# Antibody variants against the putative monooxygenase YcnE

The target was the putative monooxygenase YcnE from Bacillota.

Target sequence: MKTKENLLLNVTYTTKPGKRTEFIKTLTQLGVVEQSKQESGNIRYDYFYPLNSDDQLYLVEIWEDSKALALHTQTEHYKQLQSCKNEYLMHTQIEKFYICTTQ

Starting antibody Fv, numbered sequentially along each chain: VH: QITLKESGPTLVKPTQTLTLTCTFSGFSLDTYYVGVSWIRQPPGKALEWLASIKSEDRKFNNPSLKSRLTVTKDTSKNQVVLTMTNMDPVDTATYYCARIILSLYDNTLDVVWGQGTLVTVSS VL: DIQMTQSPSSLSTSVGDRVTITCRASQGISDVLAWYQQKPGKAPKLLIYAASKLESGVASRFSGSGSGTDFTFTISSLQPEDVATYFCQQLLIYPWTFGQGTKLEIK

The two are predicted to dock like this:
């Protein structure tokens, strides 16, 4: 019996001062979250506010595997997000993990 | 042997709510990554995906039908239920449930269809 | 939403002929595409998955090719039992969408 390994990404966006709300509004208008969740290989795609920061936004992504993530990077909603990052973000930090299911 | 069977009314009046039950055997919705989908086909027309529900309770609805659709499951009974509100004659179709398992990693697709049930919407 | 445009809508040809049906996706779907056969009054039957992989138990005269947006389904030598409607489905992004179908008949 084989365990499945999923791909977990913990992404921290650091926005320019005062730009976090505008960034979230733009993500909503582009439909990035909704469309990412509709990809067949997506297991999770959720944004969170850190408790102790006004200029950071935390994103948790879980993908079926590395192929699912690669297909995500080719989507129009991913490209639209990438095209607006310089307006809102100072930098992006990504932590990548393989996680095992017990099912 | 995996089987799925649709049950529910075959005639519904406009504005009424349709409730269809998919009863399946040979698998469980408790198993990771397993999902059941609802798909309909108006007579002589293309198939239209309606909704999917997965073992981890993730739900997907066709946005063209938005708030009209509710999909739920009862894993102890091996059932998935589709509820569709405000039925109209254009919703007349054969309704299928299907077990669809897609794996992008190993590039596999496992599909089993129910036999389908014709639902007619008319006065 | 990803639109699947299938061509032709109908086709009439002779036993033994090569049949070609195409699907075009409105945006790239890699190889995440399936082909189905449906006979009147029956549920669809999966023939091809991952654009080109033959489902177990399906005759070798059926084949598929393509990646990205352009996909082709072929029957190398049409048999009488192949009279049916054929259609593609993309499964990369919900809503999963189907081509409108190709009705195949024998002259």
């Amino acid at each position: 019996m084989k365990t499945k390994e999923n791909l977990l990404l913990n992404v921290t966006y650091t926005t320019k001062p005062g730009k976090r709300t505008e960034f979230i509004k733009t993500l909503t208008q582009l439909g990035v979250v909704e469309q990412s969740k509709q990809e067949s290989g997506n297991i999770r795609y959720d944004y969170f506010y850190p408790l102790n920061s006004d200029d950071q936004l935390y994103l948790v992504e879980i993908w079926e595997d590395s192929k699912a993530l690669a297909l995500h990077t080719q989507t129009e909603h991913y490209k639209q997000l990438q095209s607006c990052k310089n307006e809102y973000l100072m930098h992006t930090q990504i932590e990548k993990f393989y996680i095992c299911t017990t099912q | 042997q995996i089987t799925l069977k649709e049950s529910g009314p075959t005639l519904v009046k406009p504005t009424q709510t349709l409730t269809l039950t998919c009863t399946f055997s040979g698998f469980s919705l408790d198993t990771y990554y397993v999902g059941v989908s609802w798909i309909r086909q108006p007579p002589g027309k293309a198939l239209e995906w309606l909704a999917s529900i997965k073992s981890e309770d993730r739900k997907f609805n066709n946005p063209s039908l938005k708030s009209r659709l509710t999909v739920t499951k009862d894993t102890s009974k091996n059932q998935v239920v589709l509820t569709m509100t405000n039925m109209d004659p254009v919703d007349t179709a054969t309704y299928y449930c299907a077990r669809i398992i897609l794996s992008l990693y190993d590039n596999t697709l496992d599909v089993v269809w129910g036999q389908g049930t014709l639902v007619t919407v008319s006065s | 939403d990803i639109q699947m445009t299938q061509s032709p809508s109908s086709l009439s040809t002779s036993v033994g002929d090569r049949v070609t049906i195409t699907c075009r996706a409105s945006q790239g779907i890699s190889d995440v595409l399936a082909w189905y056969q449906q006979k009147p009054g029956k549920a669809p039957k999966l023939l091809i998955y991952a654009a080109s992989k033959l489902e177990s138990g399906v005759a070798s005269r059926f084949s598929g090719s393509g990646s990205g947006t352009d996909f082709t389904f072929t029957i190398s030598s049409l048999q009488p039992e192949d009279v049916a409607t054929y259609f593609c489905q993309q499964l990369l992004i919900y809503p999963w969408t189907f081509g409108q179908g190709t009705k195949l008949e024998i002259k």

All structures and binding effects described here came from computation, not measurement.

## Heavy-chain CDR-H1 and CDR-H3, with light-chain position 91

Round 1 combined heavy-chain Y32Q with light-chain L91F. The tyrosine had hydrogen-bonded to target N6 and Q103 and rested against T101 and Q103, while the leucine's backbone bonded to target S40. The pair was predicted to leave binding about the same and was not kept. Phenylalanine preserved the backbone bond, but glutamine only grazed the tyrosine's partners, and heavy-chain S103 and L104 lost their bonds to target E64. Those contacts seemed dispensable.

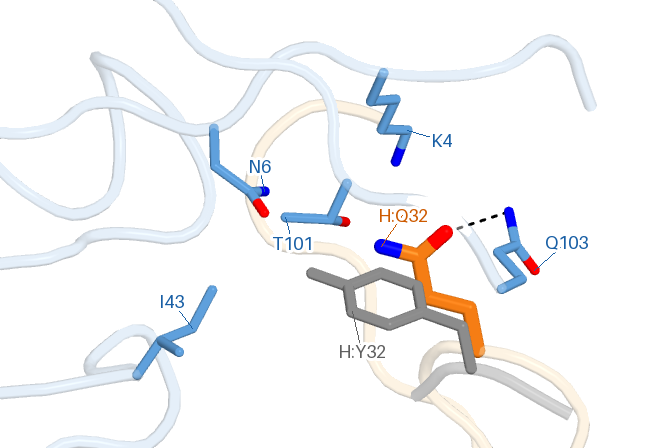
Heavy-chain Y32Q near target N6, T101 and Q103, with the old side chain gray, the new one orange and target residues blue. Only one of the repeated predictions is pictured each time, with dashes for its possible hydrogen bonds; the description keeps to bonds found in a majority of the models.

Round 2 tried heavy-chain L104D alone. The leucine had lain against target A68, with its backbone bonded to E64. The calculation strongly disfavored the change. No reliable pose emerged, but a carboxylate was probably a poor match for a nonpolar patch beside an acidic residue.

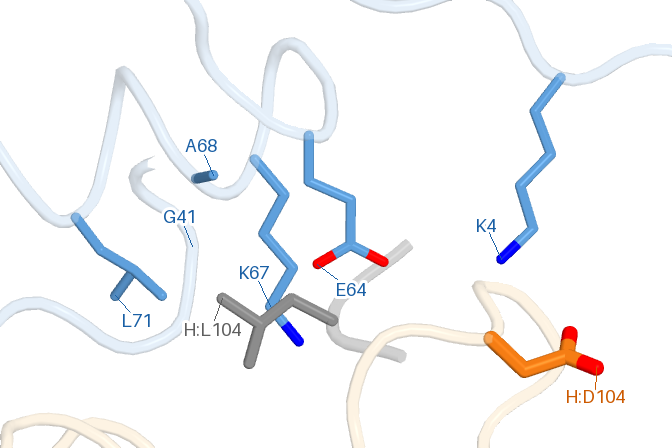
Heavy-chain L104D, overlaid on the earlier design's pose, near target E64, K67, A68 and L71.

In round 3, heavy-chain Y32K and Y105E replaced the tyrosine facing target N6, T101 and Q103 and another that met target D65 through packing and a backbone bond. Together they were predicted to improve binding greatly, and the variant became the working design. The lysine hydrogen-bonded to target N6 and T101. The glutamate stayed against target D65 despite their like charges, while the CDR-H3 bonds to target E64 and a salt bridge from light-chain D31 to target K67 disappeared. These contacts did not explain so large a gain, and neither change could be credited alone.

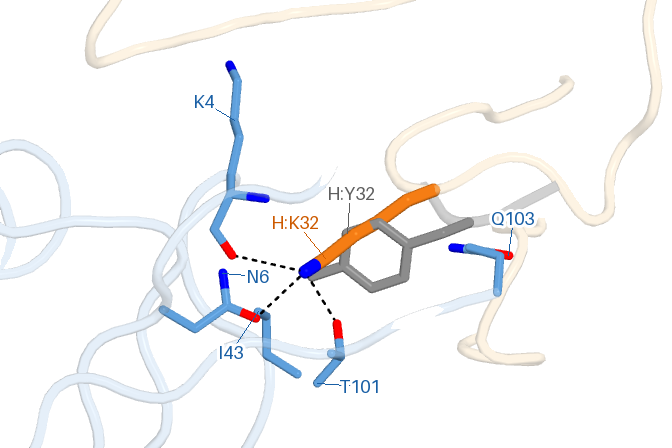
Heavy-chain Y32K beside target N6, T101 and Q103.

Round 4 paired heavy-chain L102I with light-chain L91G. The first leucine had only brushed target S40 and E64, and the second bonded to S40 through its backbone. This variant was far inferior by the score and could not be placed with confidence. Glycine may have loosened CDR-L3, or the β-branched isoleucine may have distorted CDR-H3.

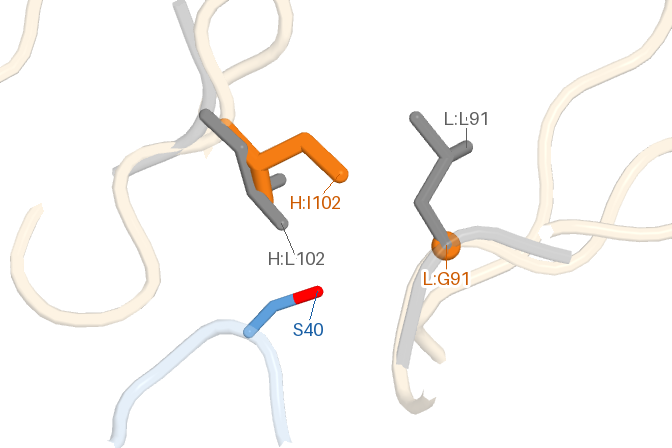
Heavy-chain L102I and light-chain L91G around target S40.

## Contacts along target K37–I43 and E64–L71

Round 5 introduced heavy-chain R58K and light-chain Y94M. The arginine had bonded to the backbone of target N42 and leaned on I43. The tyrosine had covered target Q38, with a hydrogen bond joining their backbones. The changes were predicted to impair binding. Lysine hardly reached the target, and methionine kept the backbone bond without the packing. Elsewhere, heavy-chain S103 lost a bond to target K4 and heavy-chain L104 gained one to target K67. The broad, flat groups of arginine and tyrosine may have fitted this surface better than slender chains.

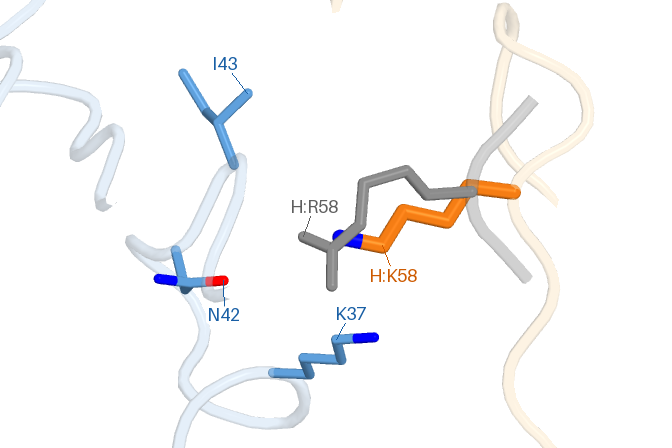
Heavy-chain R58K next to target K37, N42 and I43.

Heavy-chain L102Q and L104N followed in round 6. L102 had made little contact, whereas L104 now sat against target A68 and L71. The calculation disfavored the pair. Glutamine gained a bond to target S40, and asparagine lay against target K67 and L71, while CDR-H1 traded several contacts. New polar contacts possibly failed to repay the cost of stripping water from the amides and removing leucine from a hydrophobic patch.

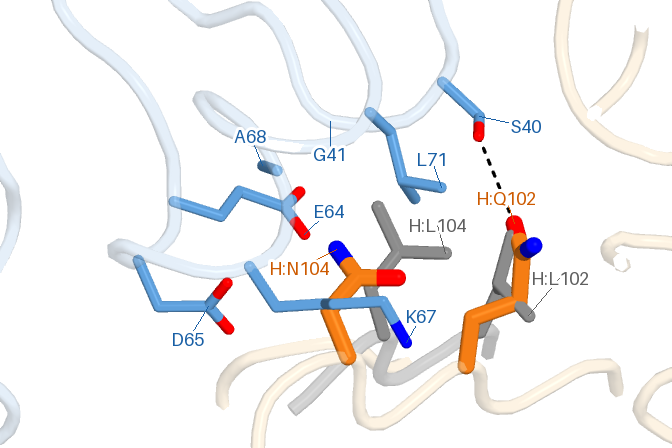
Heavy-chain L102Q and L104N among target S40, K67, A68 and L71.

Round 7 made heavy-chain K32S and E105D, shortening the lysine bonded to target N6 and T101 and the glutamate beside target D65. Predicted binding diminished. Serine touched target Q103 but made neither of the lysine's bonds, and heavy-chain S103 let go of target K4. Aspartate added a backbone bond to target D65, with the like charges still close. Either the lost bonds or the shorter acid's reduced freedom to turn away could have been responsible.

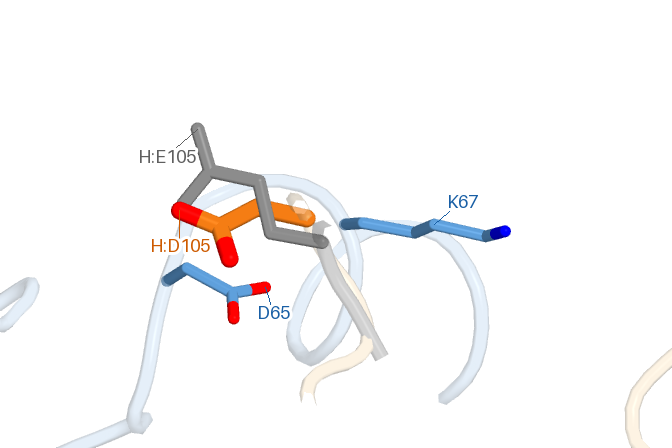
Heavy-chain E105D beside target D65 and K67.

Round 8 repeated heavy-chain K32S, at the contact with target N6 and T101, and added light-chain Y94E, at the ring covering target Q38. The result was far inferior by the score. Serine made no lasting contact, and neighboring heavy-chain Y33 lost its hold on target N6 and E64. Glutamate retained both the packing and the backbone bond at target Q38, so any penalty there perhaps came from partly burying a charge.

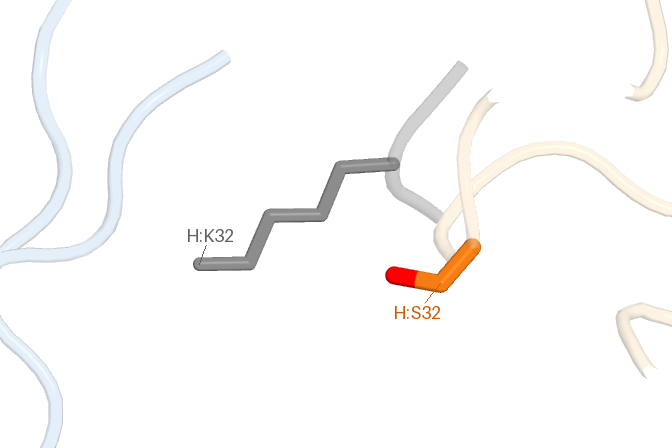
Heavy-chain K32S, with the old binder overlaid on the new pose and no target residue near enough to draw.

Round 9 brought in heavy-chain S55R and L104F. The serine had no stable target contact, and the leucine lay on target A68 and L71. This pair was predicted to boost binding and entered the working design. Arginine bonded to target N6, while phenylalanine spread across target S40, G41, K67, A68 and L71. Heavy-chain K32 switched to the backbones of target E5 and E64, and heavy-chain Y33 bonded to target D65. The larger ring plausibly filled the space between loop and helix better, although its effect was not separated from the arginine's.

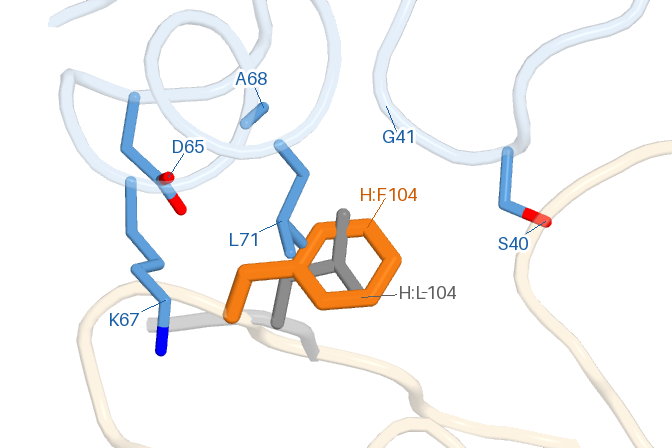
Heavy-chain L104F among target S40, G41, K67, A68 and L71.

## Heavy-chain positions near the target's N-terminus

Round 10 tested heavy-chain I101Y, at a residue with no persistent target contact. The calculation favored it, and it was carried forward. Tyrosine made no persistent contact either, though light-chain I93 now reached target E39. Direct contacts did not explain the gain, which may have come from better support of the binding loops.

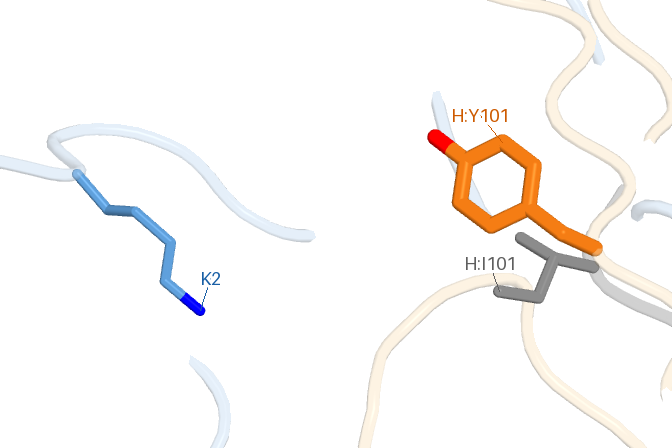
Heavy-chain I101Y near target K2.

In round 11, heavy-chain K32M replaced the lysine that bonded to the backbones of target E5 and E64 and rested on E64. The score was essentially unchanged, so the working design kept lysine. Methionine settled against target K4 without those bonds, and heavy-chain R58 lost a salt bridge to target E64. A positive charge at this position therefore appeared unnecessary.

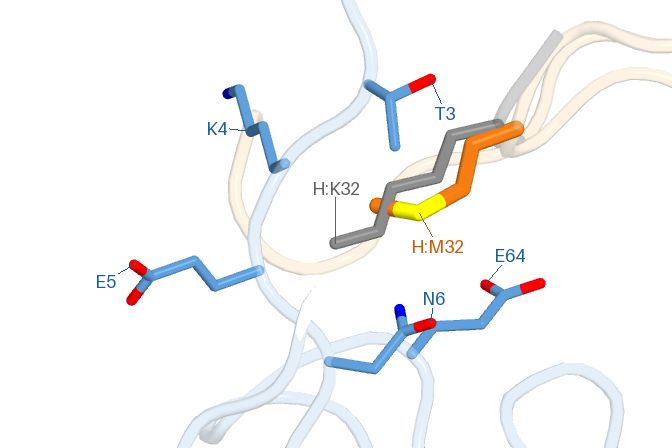
Heavy-chain K32M beside target K4, E5, N6 and E64.

## The loops around target Q38, S40 and E64

Round 12 combined heavy-chain D30N with light-chain L92D. The aspartate had merely skimmed target Q103, while the leucine lay against target L71 and bonded to S40 through its backbone. The pair was predicted to impair binding severely. Asparagine found no steady partner. The new aspartate kept the backbone bonds, but both it and light-chain V32 were out of contact with target L71, suggesting that nonpolar cover there mattered.

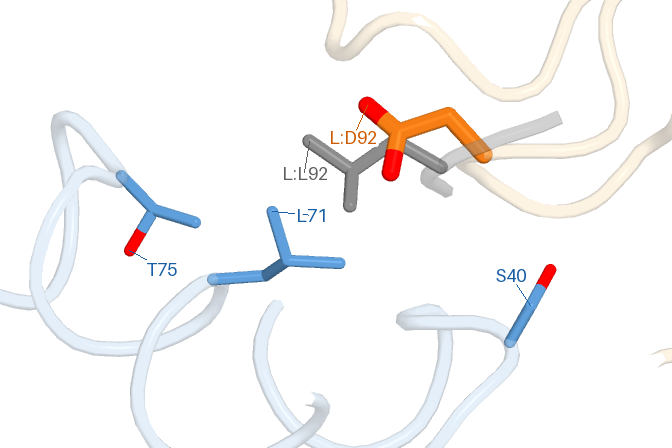
Light-chain L92D near target S40, L71 and T75.

Round 13 made heavy-chain L102N and F104G, replacing a leucine that grazed target S40 and the ring spanning target S40, G41, K67, A68 and L71. The variant was inferior by the score. Asparagine had no stable contact, and glycine offered only a backbone bond to target D65. Heavy-chain K54 also lost its salt bridge to target E64. A few added light-chain contacts apparently could not make up for the losses.

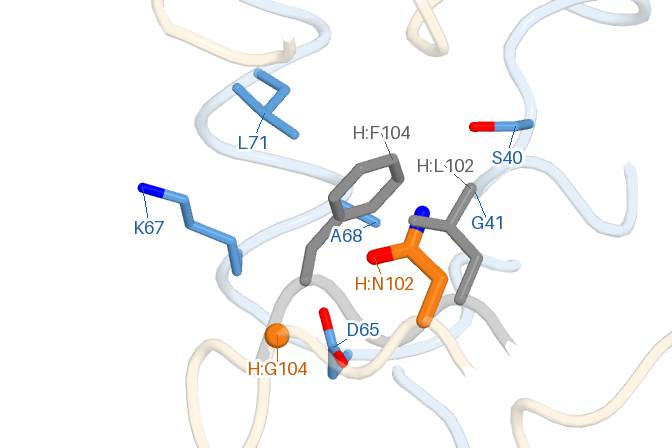
Heavy-chain L102N and F104G near target S40, D65, A68 and L71.

Heavy-chain K54N and light-chain W96T came together in round 14. The lysine had formed a salt bridge with target E64 and bonded to the backbone of S40, a residue the tryptophan also hydrogen-bonded. The calculation heavily disfavored this variant and yielded no trustworthy pose. The shorter side chains probably could not reach those partners, and removing tryptophan may also have disturbed packing between the antibody chains.

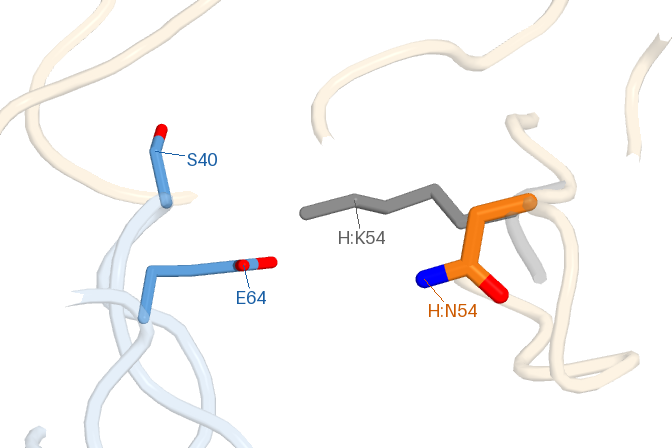
Heavy-chain K54N, overlaid on the earlier design's pose, with target S40 and E64.

Round 15 tried heavy-chain R55D with light-chain Y94D. By then the arginine only brushed target N6, E64 and T101, while the tyrosine still covered target Q38. Predicted binding diminished sharply. The light-chain aspartate held on to target Q38 and added a bond to S40, but the heavy-chain aspartate sat close to target E64. Heavy-chain K54 and R58 lost their bonds to the target backbone. Charge repulsion and loss of the ring were both plausible causes.

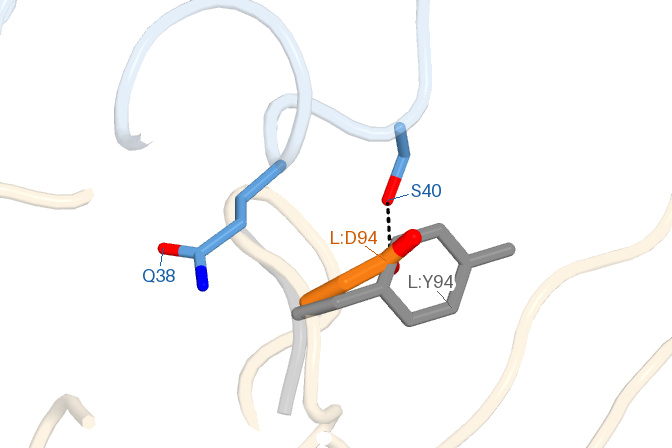
Light-chain Y94D beside target Q38 and S40.

Round 16 put neutral amides in place of the same lightly engaged arginine and the tyrosine on target Q38, as heavy-chain R55N and light-chain Y94N. These too were predicted to impair binding greatly. The heavy-chain asparagine made no steady contact, and the light-chain one added hydrogen bonds to target Q38. The pose shifted, however, and CDR-H1 lost its bonds to target E5, E64 and D65. Removing one or both original side chains thus seemed costly even without an added negative charge.

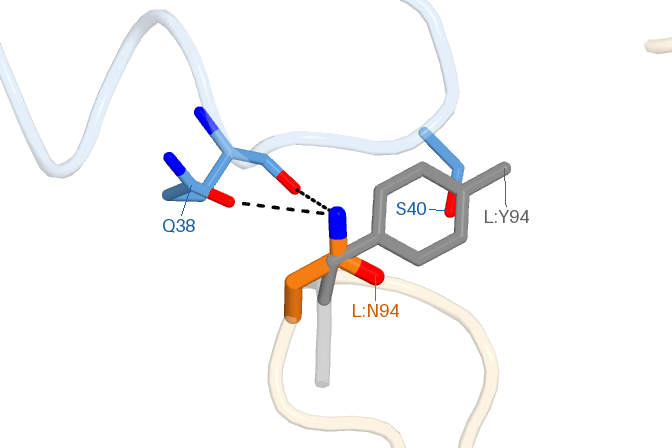
Light-chain Y94N beside target Q38 and S40.

Round 17 paired heavy-chain K32R and K54A. K32 had bonded to the backbones of target E5 and E64, and K54 had linked target S40 and E64. The calculation disfavored the pair. Arginine kept the backbone bonds and formed a salt bridge with target E64, as did heavy-chain R55, while alanine made no lasting contact. Positive charge supplied from other positions apparently did not replace a lysine that reached both target loops.

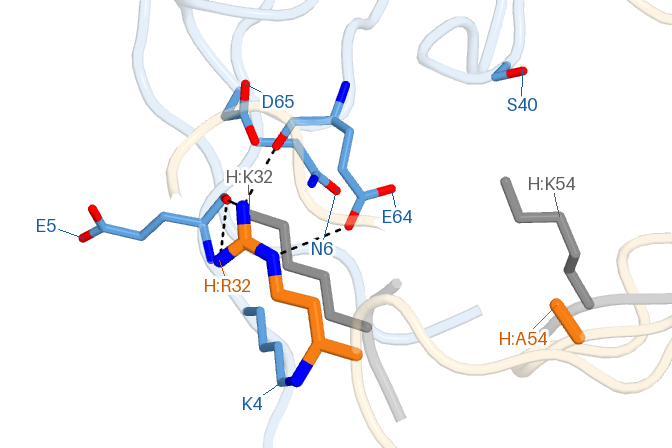
Heavy-chain K32R and K54A among target K4, E5, S40 and E64.

## The whole interface

The best design was the working design from round 10, carrying heavy-chain Y32K, S55R, I101Y, L104F and Y105E with an unchanged light chain. It was far superior to the start by the score, and its interface was modelled with confidence.

Final sequence: VH: QITLKESGPTLVKPTQTLTLTCTFSGFSLDTKYVGVSWIRQPPGKALEWLASIKREDRKFNNPSLKSRLTVTKDTSKNQVVLTMTNMDPVDTATYYCARIYLSFEDNTLDVVWGQGTLVTVSS VL: DIQMTQSPSSLSTSVGDRVTITCRASQGISDVLAWYQQKPGKAPKLLIYAASKLESGVASRFSGSGSGTDFTFTISSLQPEDVATYFCQQLLIYPWTFGQGTKLEIK

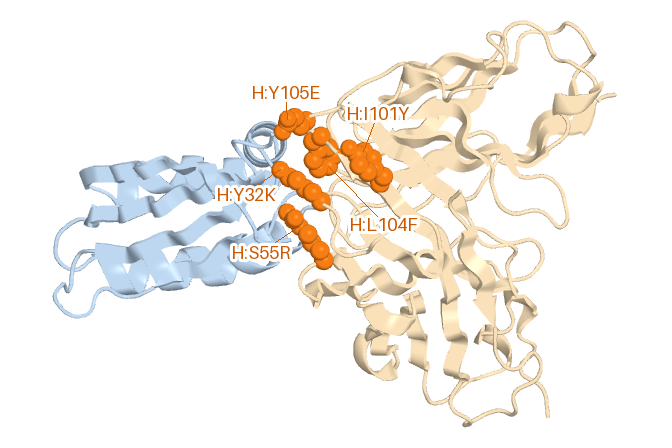
The final complex, with the target pale blue, the binder pale orange and side chains that differ from the start as orange spheres.

The predictions favored a binder that held target Q38 and S40 through the backbones of light-chain L91, L92 and Y94, with an aromatic ring at light-chain 94 and a hydrogen-bonding tryptophan at 96. Over the helix bearing target A68 and L71, they favored hydrophobic side chains, namely heavy-chain F104 and light-chain L92. Near target E64, the preferred designs had long basic residues, heavy-chain K54 and R58, that also bonded to the target backbone, with R55 alongside. Tyrosine was favored at heavy-chain 101, probably indirectly. Heavy-chain 32 accepted lysine or methionine, and glutamate was accommodated at heavy-chain 105 despite the nearby acid.

The calculation disfavored variants with acids at heavy-chain 55 or 104 or light-chain 92 or 94, with glycine at heavy-chain 104 or light-chain 91, or with a shortened heavy-chain K54. Most of that evidence came from paired changes, leaving individual effects uncertain. Overall, the predictions favored keeping bulky nonpolar contacts and well-placed positive charges over trading them for extra hydrogen bonds.